Scientist: The target is a bacterial GNAT family N-acetyltransferase, with this sequence: MHPLAPEVAAAFWTRSLAAADAGERVVLGAMEDGQVVATVTMHLDCPPNQPHRGEIAKMMTRVSRRGRGIARALMLEAERIAVERGRTLLTLDTGTDDGAGALYERLGFVRAGVIPDYALKPHGGLQGTTIYWKRLSAP

The starting minibinder is: SKKEKYKKPMKEMLKSFTKEDKHILKDLIKQFIEDGFLPKPPTAKELKKLVQDLYELREEAIENGDYNDDDDDDEDDEDFDEFFEEILKNLN

Predicted structure:
């Protein structure tokens, strides 16, 4: 089957979840056939001198559902909410060896650098974390 | 085979959740009820399935190196416990 264009795939995934809002986080989820197949959390409680920043964490997509634009749809919705909440910068980090760097780069995130020996790998040894950022445009 | 690898009693799965995991679960339950994906109250089977889904997402992410655990693992979340117990009392 030929993969759908990213814009079409993103339109297919319109489900989102917002946190009960103390303004500290937003949780988004995607559901298919009664199963939660992906989620992402956006933290909005950055330090007081960073009221313009949000941080993406816990981006998780079922391995069996990857390559279908689900993660892209969640990230695009997170970006929309971030703009709505007055955020002009998103940041995140992901494992250098086994993380989702390629996904974030396709979404327009820019690689800032690597912190070496940041985390244990699932099967042993250490890896760095790669830091990404994206400036957000007003509507 | 993924079902067998991750199949566990709901209580055991919940014990592995961090405070942030519990917040995610709480938010998903509330939003899915509000959006009509779950009844109010949900059935016991539906609730366990949601817990199972989140547990599997988390375990897959850990295996793939996509999970960053940076929250307060040792802290009980009394708000979540109270929320979840209320749900359990009202199951269909």
């Amino acid at each position: 089957m030929h993969p759908l264009a990213p814009e079409v795939a993103a339109a297919f995934w319109t489900r989102s979840l917002a946190a009960a809002d103390a303004g500290e986080r937003v949780v988004l989820g995607a559901m298919e056939d009664g199963q939660v197949v992906a989620t992402v959390t956006m933290h909005l409680d950055c330090p007081p001198n960073q009221p313009h920043r949000g941080e993406i964490a816990k981006m998780m997509t079922r391995v069996s559902r990857r390559g279908r634009g689900i993660a892209r749809a969640l990230m695009l919705e997170a970006e929309r909410i971030a703009v709505e909440r007055g955020r002009t910068l998103l940041t995140l980090d992901t494992g250098t060896d086994d993380g989702a760097g390629a996904l974030y780069e396709r979404l327009g995130f820019v690689r800032a650098g690597v912190i070496p020996d940041y985390a244990l790998k699932p099967h042993g040894g250490l890896q760095g974390t790669t830091i990404y950022w994206k400036r957000l445009s007003a509507p | 085979s993924k079902k067998e690898k991750y199949k566990k009693p709901m209580k055991e799965m919940l014990k592995s959740f961090t405070k942030e995991d519990k917040h995610i679960l709480k938010d998903l339950i509330k939003q899915f009820i509000e959006d009509g994906f779950l009844p109010k109250p949900p059935t016991a089977k539906e609730l366990k399935k949601l817990v199972q889904d989140l547990y599997e997402l988390r375990e897959e992410a850990i295996e793939n190196g996509d999970y960053n655990d940076d929250d307060d693992d040792d802290e009980d979340d009394e708000d979540f416990d109270e929320f979840f117990e209320e749900i359990l009392k009202n199951l269909n």

Colleague: All structures and outcomes here are computed predictions, not measurements.

Scientist: What happens with p.Phe37Asn and p.Asn68Asp, both in binder loops?

Colleague: Predicted binding is about the same, so neither is kept. Asn37 rests against target Met31 as the phenylalanine did, and Asp68 gains a backbone hydrogen bond to target Lys58. The binder shifts, forming a salt bridge to target Asp21 but losing one to target Arg62, so gains and losses may cancel.

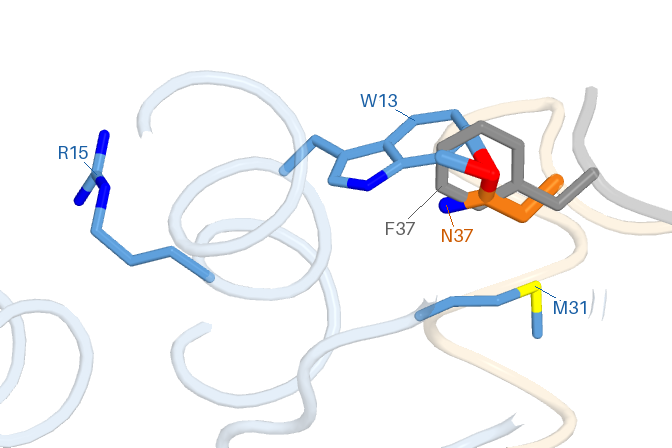
The site of p.Phe37Asn, with the old side chain gray, the new one orange, and target Trp13, Arg15 and Met31 blue. Dashes in these pictures mark polar contacts in a single prediction; a bond that most other predictions lack is treated as absent in the text.

Scientist: And p.Lys49Gln and p.Asp53Glu in helix 3, with p.Asn68Asp?

Colleague: That variant ranks lower. Binder position 49 loses its hydrogen bond to target Gly34. Glu53 preserves the bond to the target's Val36 backbone, but binder Leu57 loses contact with that valine. Binder Asp68 also sits near target Asp93, where like charges may repel.

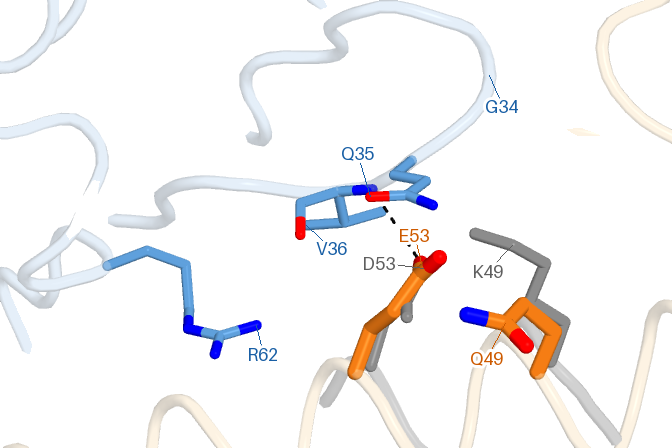
Replacements p.Asp53Glu and p.Lys49Gln beside target Gly34, Gln35, Val36 and Arg62.

Scientist: What about p.Asp53Gln, p.Glu60Trp and p.Asn68Trp?

Colleague: By the model, it is far less likely to bind. No reliable placement emerges, so there are no new contacts to inspect. Binder Glu60, in helix 3, had a salt bridge to target Arg62, which tryptophan cannot supply, but any of the three could contribute.

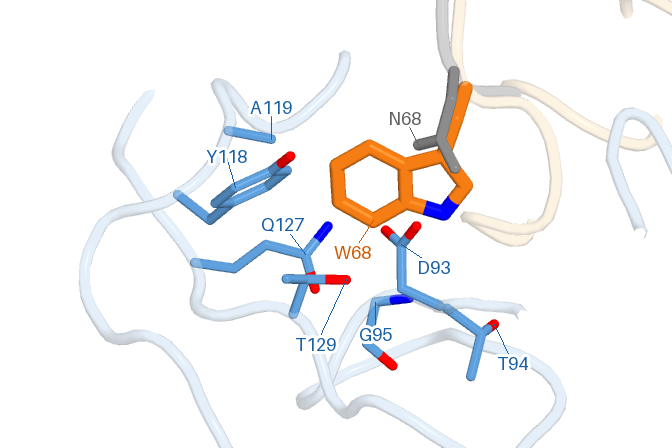
The site of p.Asn68Trp, with target Asp93, Thr94, Tyr118 and Gln127.

Scientist: Suppose we make p.Phe32Met in helix 2, p.Glu46Ser in helix 3 and p.Tyr67Glu in the following loop.

Colleague: Predicted binding is stronger, and this becomes the parent sequence. Binder Tyr67 lay against target Lys58 and Met60; glutamate gives up the methionine but forms a salt bridge with the lysine, a plausible source of the gain. Binder Met32 retains the contacts with target Met31 and Val36, and position 46 has no consistent partner before or after.

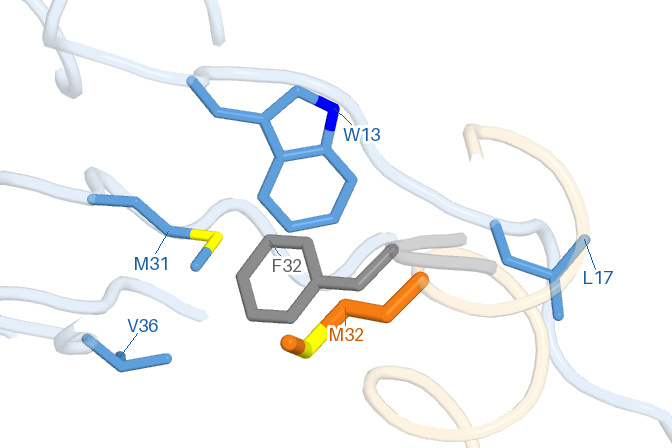
Replacement p.Phe32Met among target Trp13, Leu17, Met31 and Val36.

Scientist: How do p.His23Gln, in helix 2, and p.Asn68Asp fare?

Colleague: The ranking hardly moves, and the parent sequence stays. Binder Gln23 adds a hydrogen bond to target Arg25, which histidine already leaned on, while Asp68 only grazes target Ala119. An extra hydrogen bond need not bring a gain.

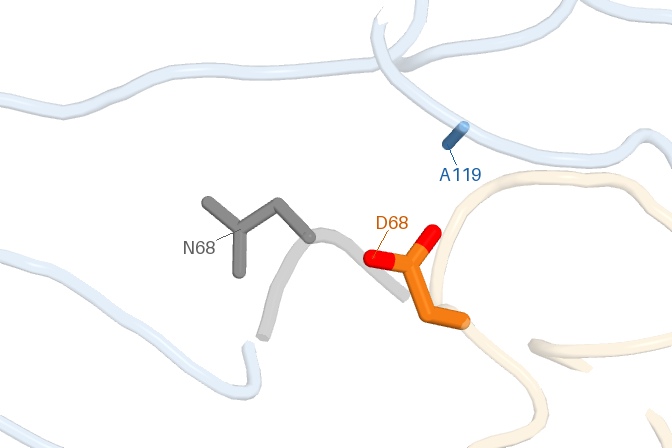
Replacement p.Asn68Asp near target Ala119, with the old binder overlaid on the new pose.

Scientist: And p.Glu20Tyr with p.Leu28Gly, both in helix 2?

Colleague: They are predicted to weaken binding. Binder Tyr20 trades a hydrogen bond to target His43 for one to Thr41, and Gly28 has no side chain to cover target Val27 as leucine did. The pose moves, and binder Asp27 loses target Arg25 and Val27. Glycine may also destabilize the helix.

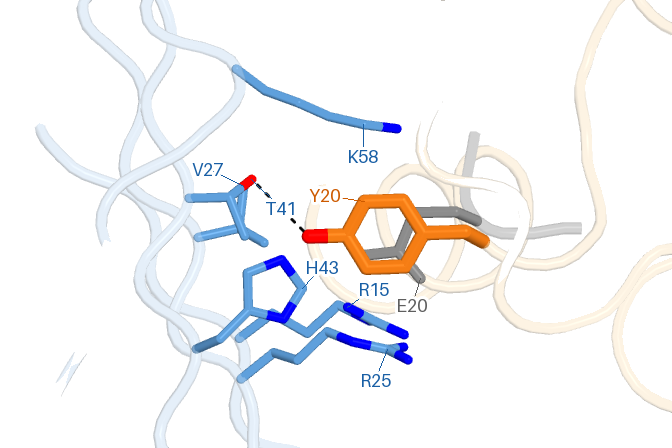
Replacement p.Glu20Tyr near target Arg25, Thr41, His43 and Lys58, with the old binder overlaid on the new pose.

Scientist: What of p.Leu28Glu with the loop replacements p.Phe37Met and p.Asp66Glu?

Colleague: This ranks below the parent sequence. All three keep their target partners: Val27, Met31 and Arg66, respectively. However, binder His23, Ile24 and Asp27 each lose a contact. A charge against the nonpolar target Val27 may unsettle helix 2, though the variant doesn't isolate that.

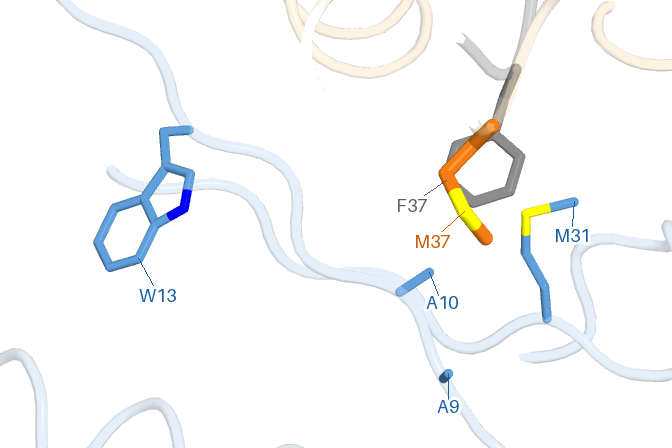
Replacement p.Phe37Met with target Ala9, Ala10, Trp13 and Met31.

Scientist: What do p.Pro9Glu, in helix 1, p.Asp66Glu and p.Asn68Ser do?

Colleague: The model finds this variant more likely to bind, so all three enter the parent sequence. The contacts don't explain why. Binder position 66 pairs with target Arg66 as either acid, and positions 9 and 68 have no lasting target contact either way. Removing a proline might steady helix 1.

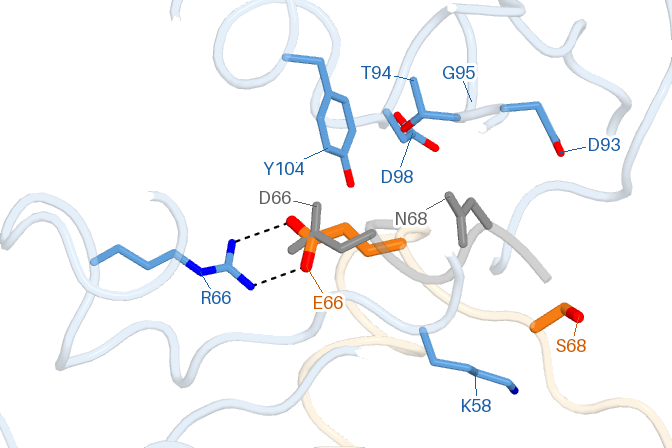
Replacements p.Asp66Glu and p.Asn68Ser near target Lys58, Arg66, Asp93 and Asp98.

Scientist: How about p.Gln31Ser in helix 2, with p.Lys49Gln and p.Arg58Phe in helix 3?

Colleague: Predicted binding is essentially unchanged, and none is adopted. The shorter binder Ser31 largely lets go of target Arg15, while binder Phe58 settles against target Met60, which arginine only brushed. Those may offset each other. Binder position 49 remains marginal.

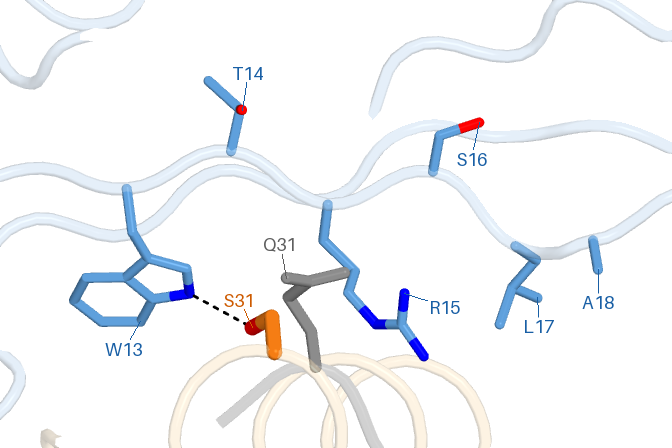
Replacement p.Gln31Ser beside the target stretch from Trp13 to Ala18.

Scientist: And p.Gln31Phe, p.Phe37Thr and p.Asp53Gln?

Colleague: Predicted binding is weaker. Binder Phe31 leaves target Arg15 for Trp13, Ser16 and Leu17, but Thr37 loses most of the old ring's contact with target Phe12 and Met31. Binder Gln53 keeps its hydrogen bond while giving up a negative charge. Either loss could outweigh the new packing.

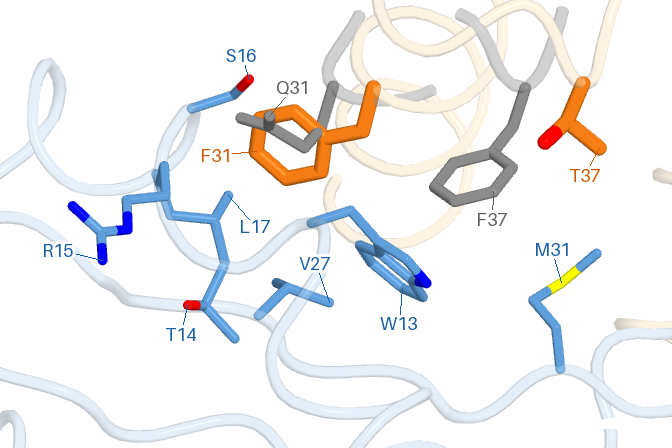
Replacements p.Gln31Phe and p.Phe37Thr with target Trp13, Ser16, Leu17 and Met31.

Scientist: What comes of p.Asp53Glu, p.Leu57Tyr and p.Glu66Gln?

Colleague: The variant ranks far lower, with no dependable pose. Binder Leu57, in helix 3, nestled among target Val37, Ala38, Thr39, Met60, Thr61 and Arg62, a space that may be too tight for tyrosine. Binder Gln66 also lacks the charge that paired with target Arg66.

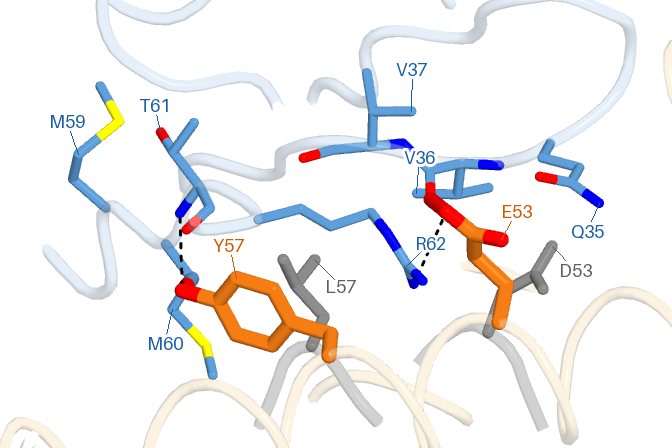
Replacements p.Leu57Tyr and p.Asp53Glu with target Gln35, Val36, Val37, Met60 and Arg62.

Scientist: And p.Lys30Trp, in helix 2, with p.Leu57Glu?

Colleague: Predicted binding is much weaker, and the model cannot place the binder with confidence. Binder Lys30 had only target Ala18 as a partner, so the likelier cause is position 57, where burying a charge in place of leucine would be costly.

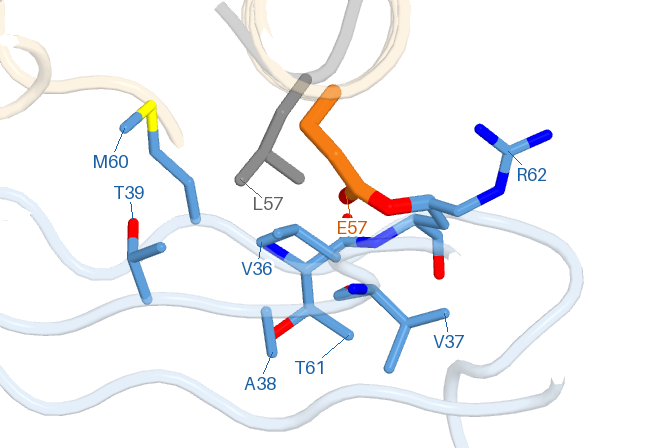
The site of p.Leu57Glu among target Val37, Ala38, Thr39, Met60, Thr61 and Arg62.

Scientist: What about p.Leu28Thr, p.Gln31Met and p.Lys49His?

Colleague: It ranks about level with the parent sequence, which is retained. Binder Thr28 moves from target Val27 to Trp13, and binder Met31 adds that tryptophan while keeping target Arg15. Binder His49 makes no regular contact. Packing on Trp13 may compensate for what is lost at target Val27.

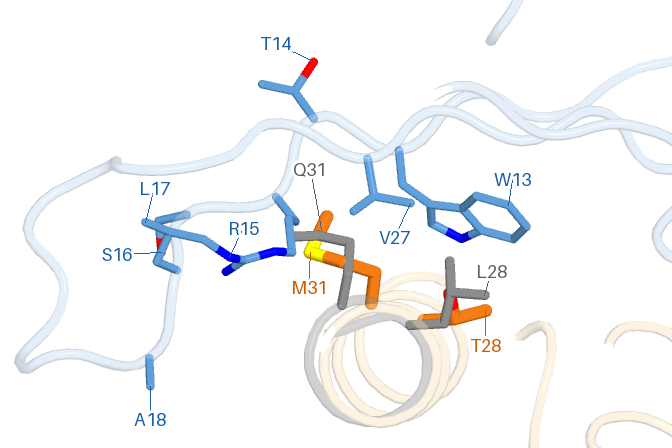
Replacements p.Gln31Met and p.Leu28Thr near target Trp13, Arg15 and Val27.

Scientist: Take p.Asp53Phe, p.Leu57Ile and p.Glu63Lys, all in helix 3.

Colleague: By the model, binding is much less likely, and the pose is unresolved. Phenylalanine cannot make binder Asp53's side-chain hydrogen bond to target Val36, and binder Lys63 reverses the charge facing target His123. Isoleucine branches nearer the backbone than leucine and may fit poorly, but the three effects can't be separated.

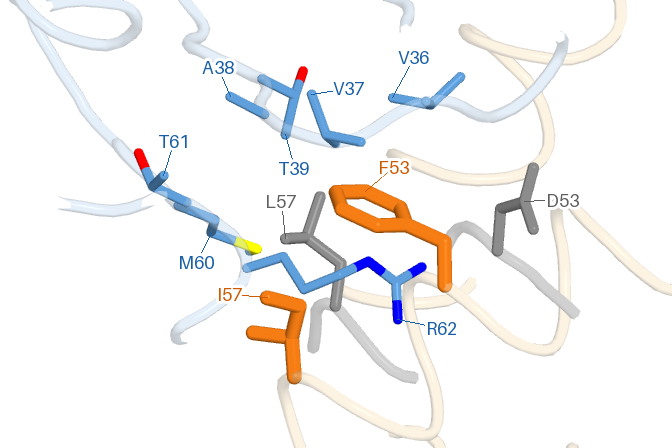
The sites of p.Leu57Ile and p.Asp53Phe, with target Val36, Val37, Met60 and Arg62.

Scientist: And p.Asp27Ile, p.Gln31His and p.Asp53Lys?

Colleague: They are predicted to weaken binding greatly. In helix 2, binder Ile27 loses the aspartate's salt bridge to target Arg25. Binder Lys53 loses the hydrogen bond to target Val36 and brings positive charge near target Arg62. Binder Glu66 also parts from target Arg66. A new hydrogen bond from binder His31 to target Arg15 apparently cannot make up for all that.

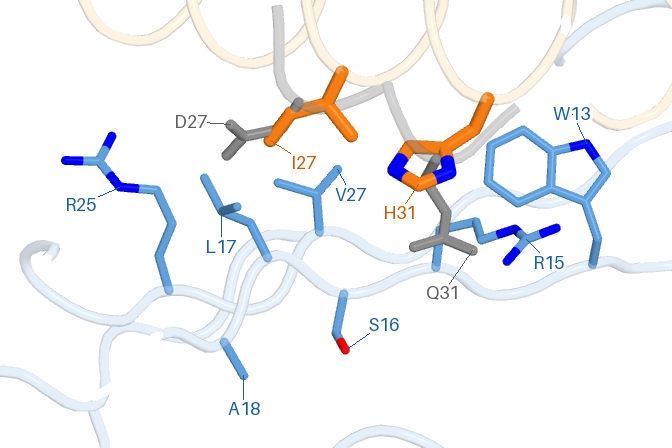
Replacements p.Asp27Ile and p.Gln31His with target Arg15, Ser16, Arg25 and Val27.

Scientist: What happens with p.Asp53Gln and p.Glu67Tyr?

Colleague: This variant ranks lower. Binder Gln53 keeps the contacts with target Gln35 and Val36, whereas Tyr67 still touches target Lys58 but loses the salt bridge. That supports a role for the acid at 67, although position 53 loses its charge too.

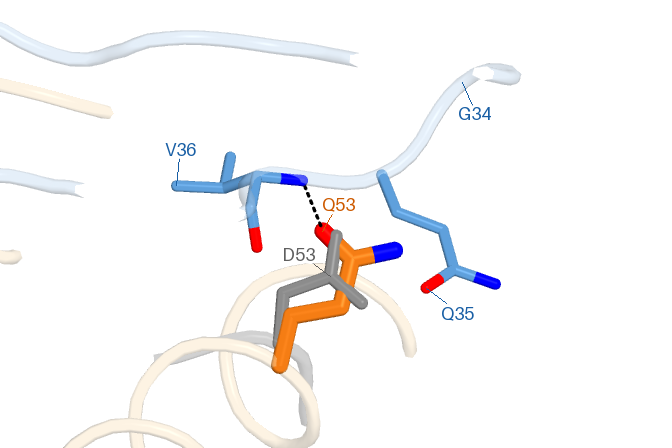
Replacement p.Asp53Gln beside target Gly34, Gln35 and Val36.

Scientist: And p.Glu20Lys, with p.Gly65Glu and p.Glu66Asp in the loop after helix 3?

Colleague: The model rates it less likely to bind. Binder Lys20 mostly withdraws from target Lys58, perhaps through repulsion. Binder Glu65 reaches target His123, but Glu63 loses its hydrogen bond there. Binder Asp66 still pairs with target Arg66, while the bridge to target Lys58 passes from binder Glu67 to Asp69.

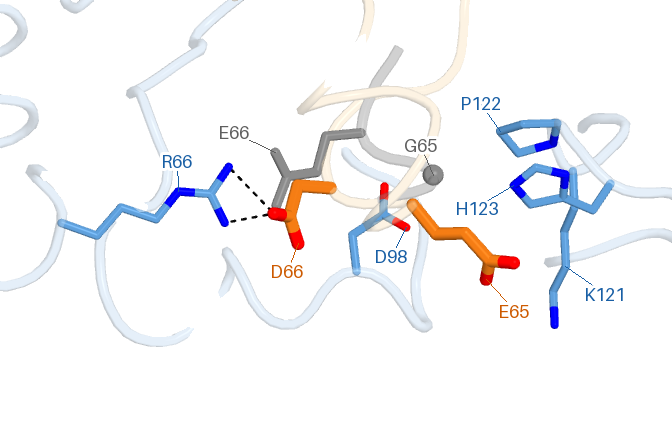
Replacements p.Glu66Asp and p.Gly65Glu near target Arg66, Asp98, Pro122 and His123.

Scientist: How do p.Lys26Met and p.Leu28His, in helix 2, turn out?

Colleague: Predicted binding is stronger, and both are kept. Binder His28 holds on to target Val27 and also reaches Thr39, while position 26 has no stable partner before or after. Binder Ile24 moves from target Val27 to Thr41, and Gly65 gains a backbone hydrogen bond to target Gln127, though binder Glu20 and Met32 each lose a contact. The histidine ring may seat the helix better, but it isn't tested alone.

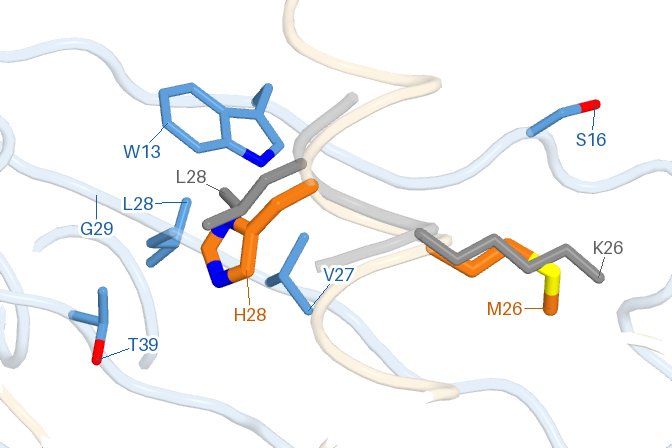
Replacements p.Leu28His and p.Lys26Met with target Trp13, Ser16, Val27 and Thr39.

Scientist: Which design is best overall?

Colleague: That last variant, which ranks far above the start and has a confidently predicted interface. It carries p.Pro9Glu, p.Lys26Met, p.Leu28His, p.Phe32Met, p.Glu46Ser, p.Asp66Glu, p.Tyr67Glu and p.Asn68Ser: SKKEKYKKEMKEMLKSFTKEDKHILMDHIKQMIEDGFLPKPPTAKSLKKLVQDLYELREEAIENGEESDDDDDDEDDEDFDEFFEEILKNLN

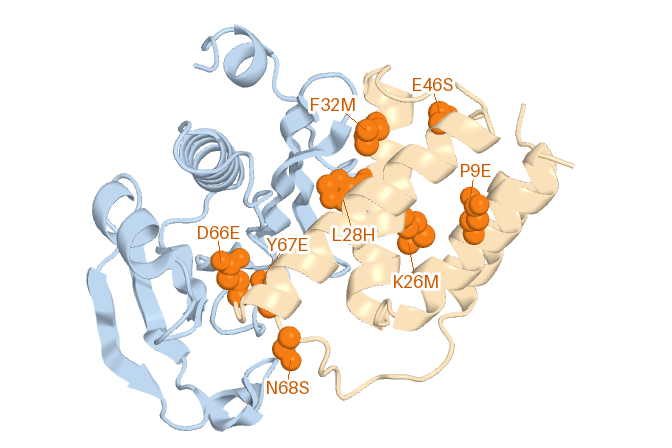
The final complex, with the target pale blue, the binder pale orange and side chains that differ from the start as orange spheres.

Scientist: So what does this target want from a binder?

Colleague: The predictions favor a nonpolar anchor surrounded by acids. In helix 3, that means binder Leu57 against target Val37, Ala38 and Met60, with Asp53 hydrogen-bonded to the target's Val36 backbone. Every variant altering either ranks lower, though always alongside other replacements.

The acids meet the target's positive residues: binder Asp27 pairs with Arg25, Glu56 and Glu60 with Arg62, Glu66 with Arg66, and Asp21 and Glu67 with Lys58. The model also favors keeping binder Glu20 and Glu63, which hydrogen-bond to target His43 and His123, and histidine at 28, spanning target Val27 and Thr39. Binder Phe37 covers target Met31, though asparagine is tolerated there in one variant, and positions 31 and 49 seem flexible.

The predictions argue against a larger, charged or differently branched residue at binder position 57, glycine or glutamate at 28, lysine at 20 or 53, and giving up the acids that face the target's arginines and Lys58.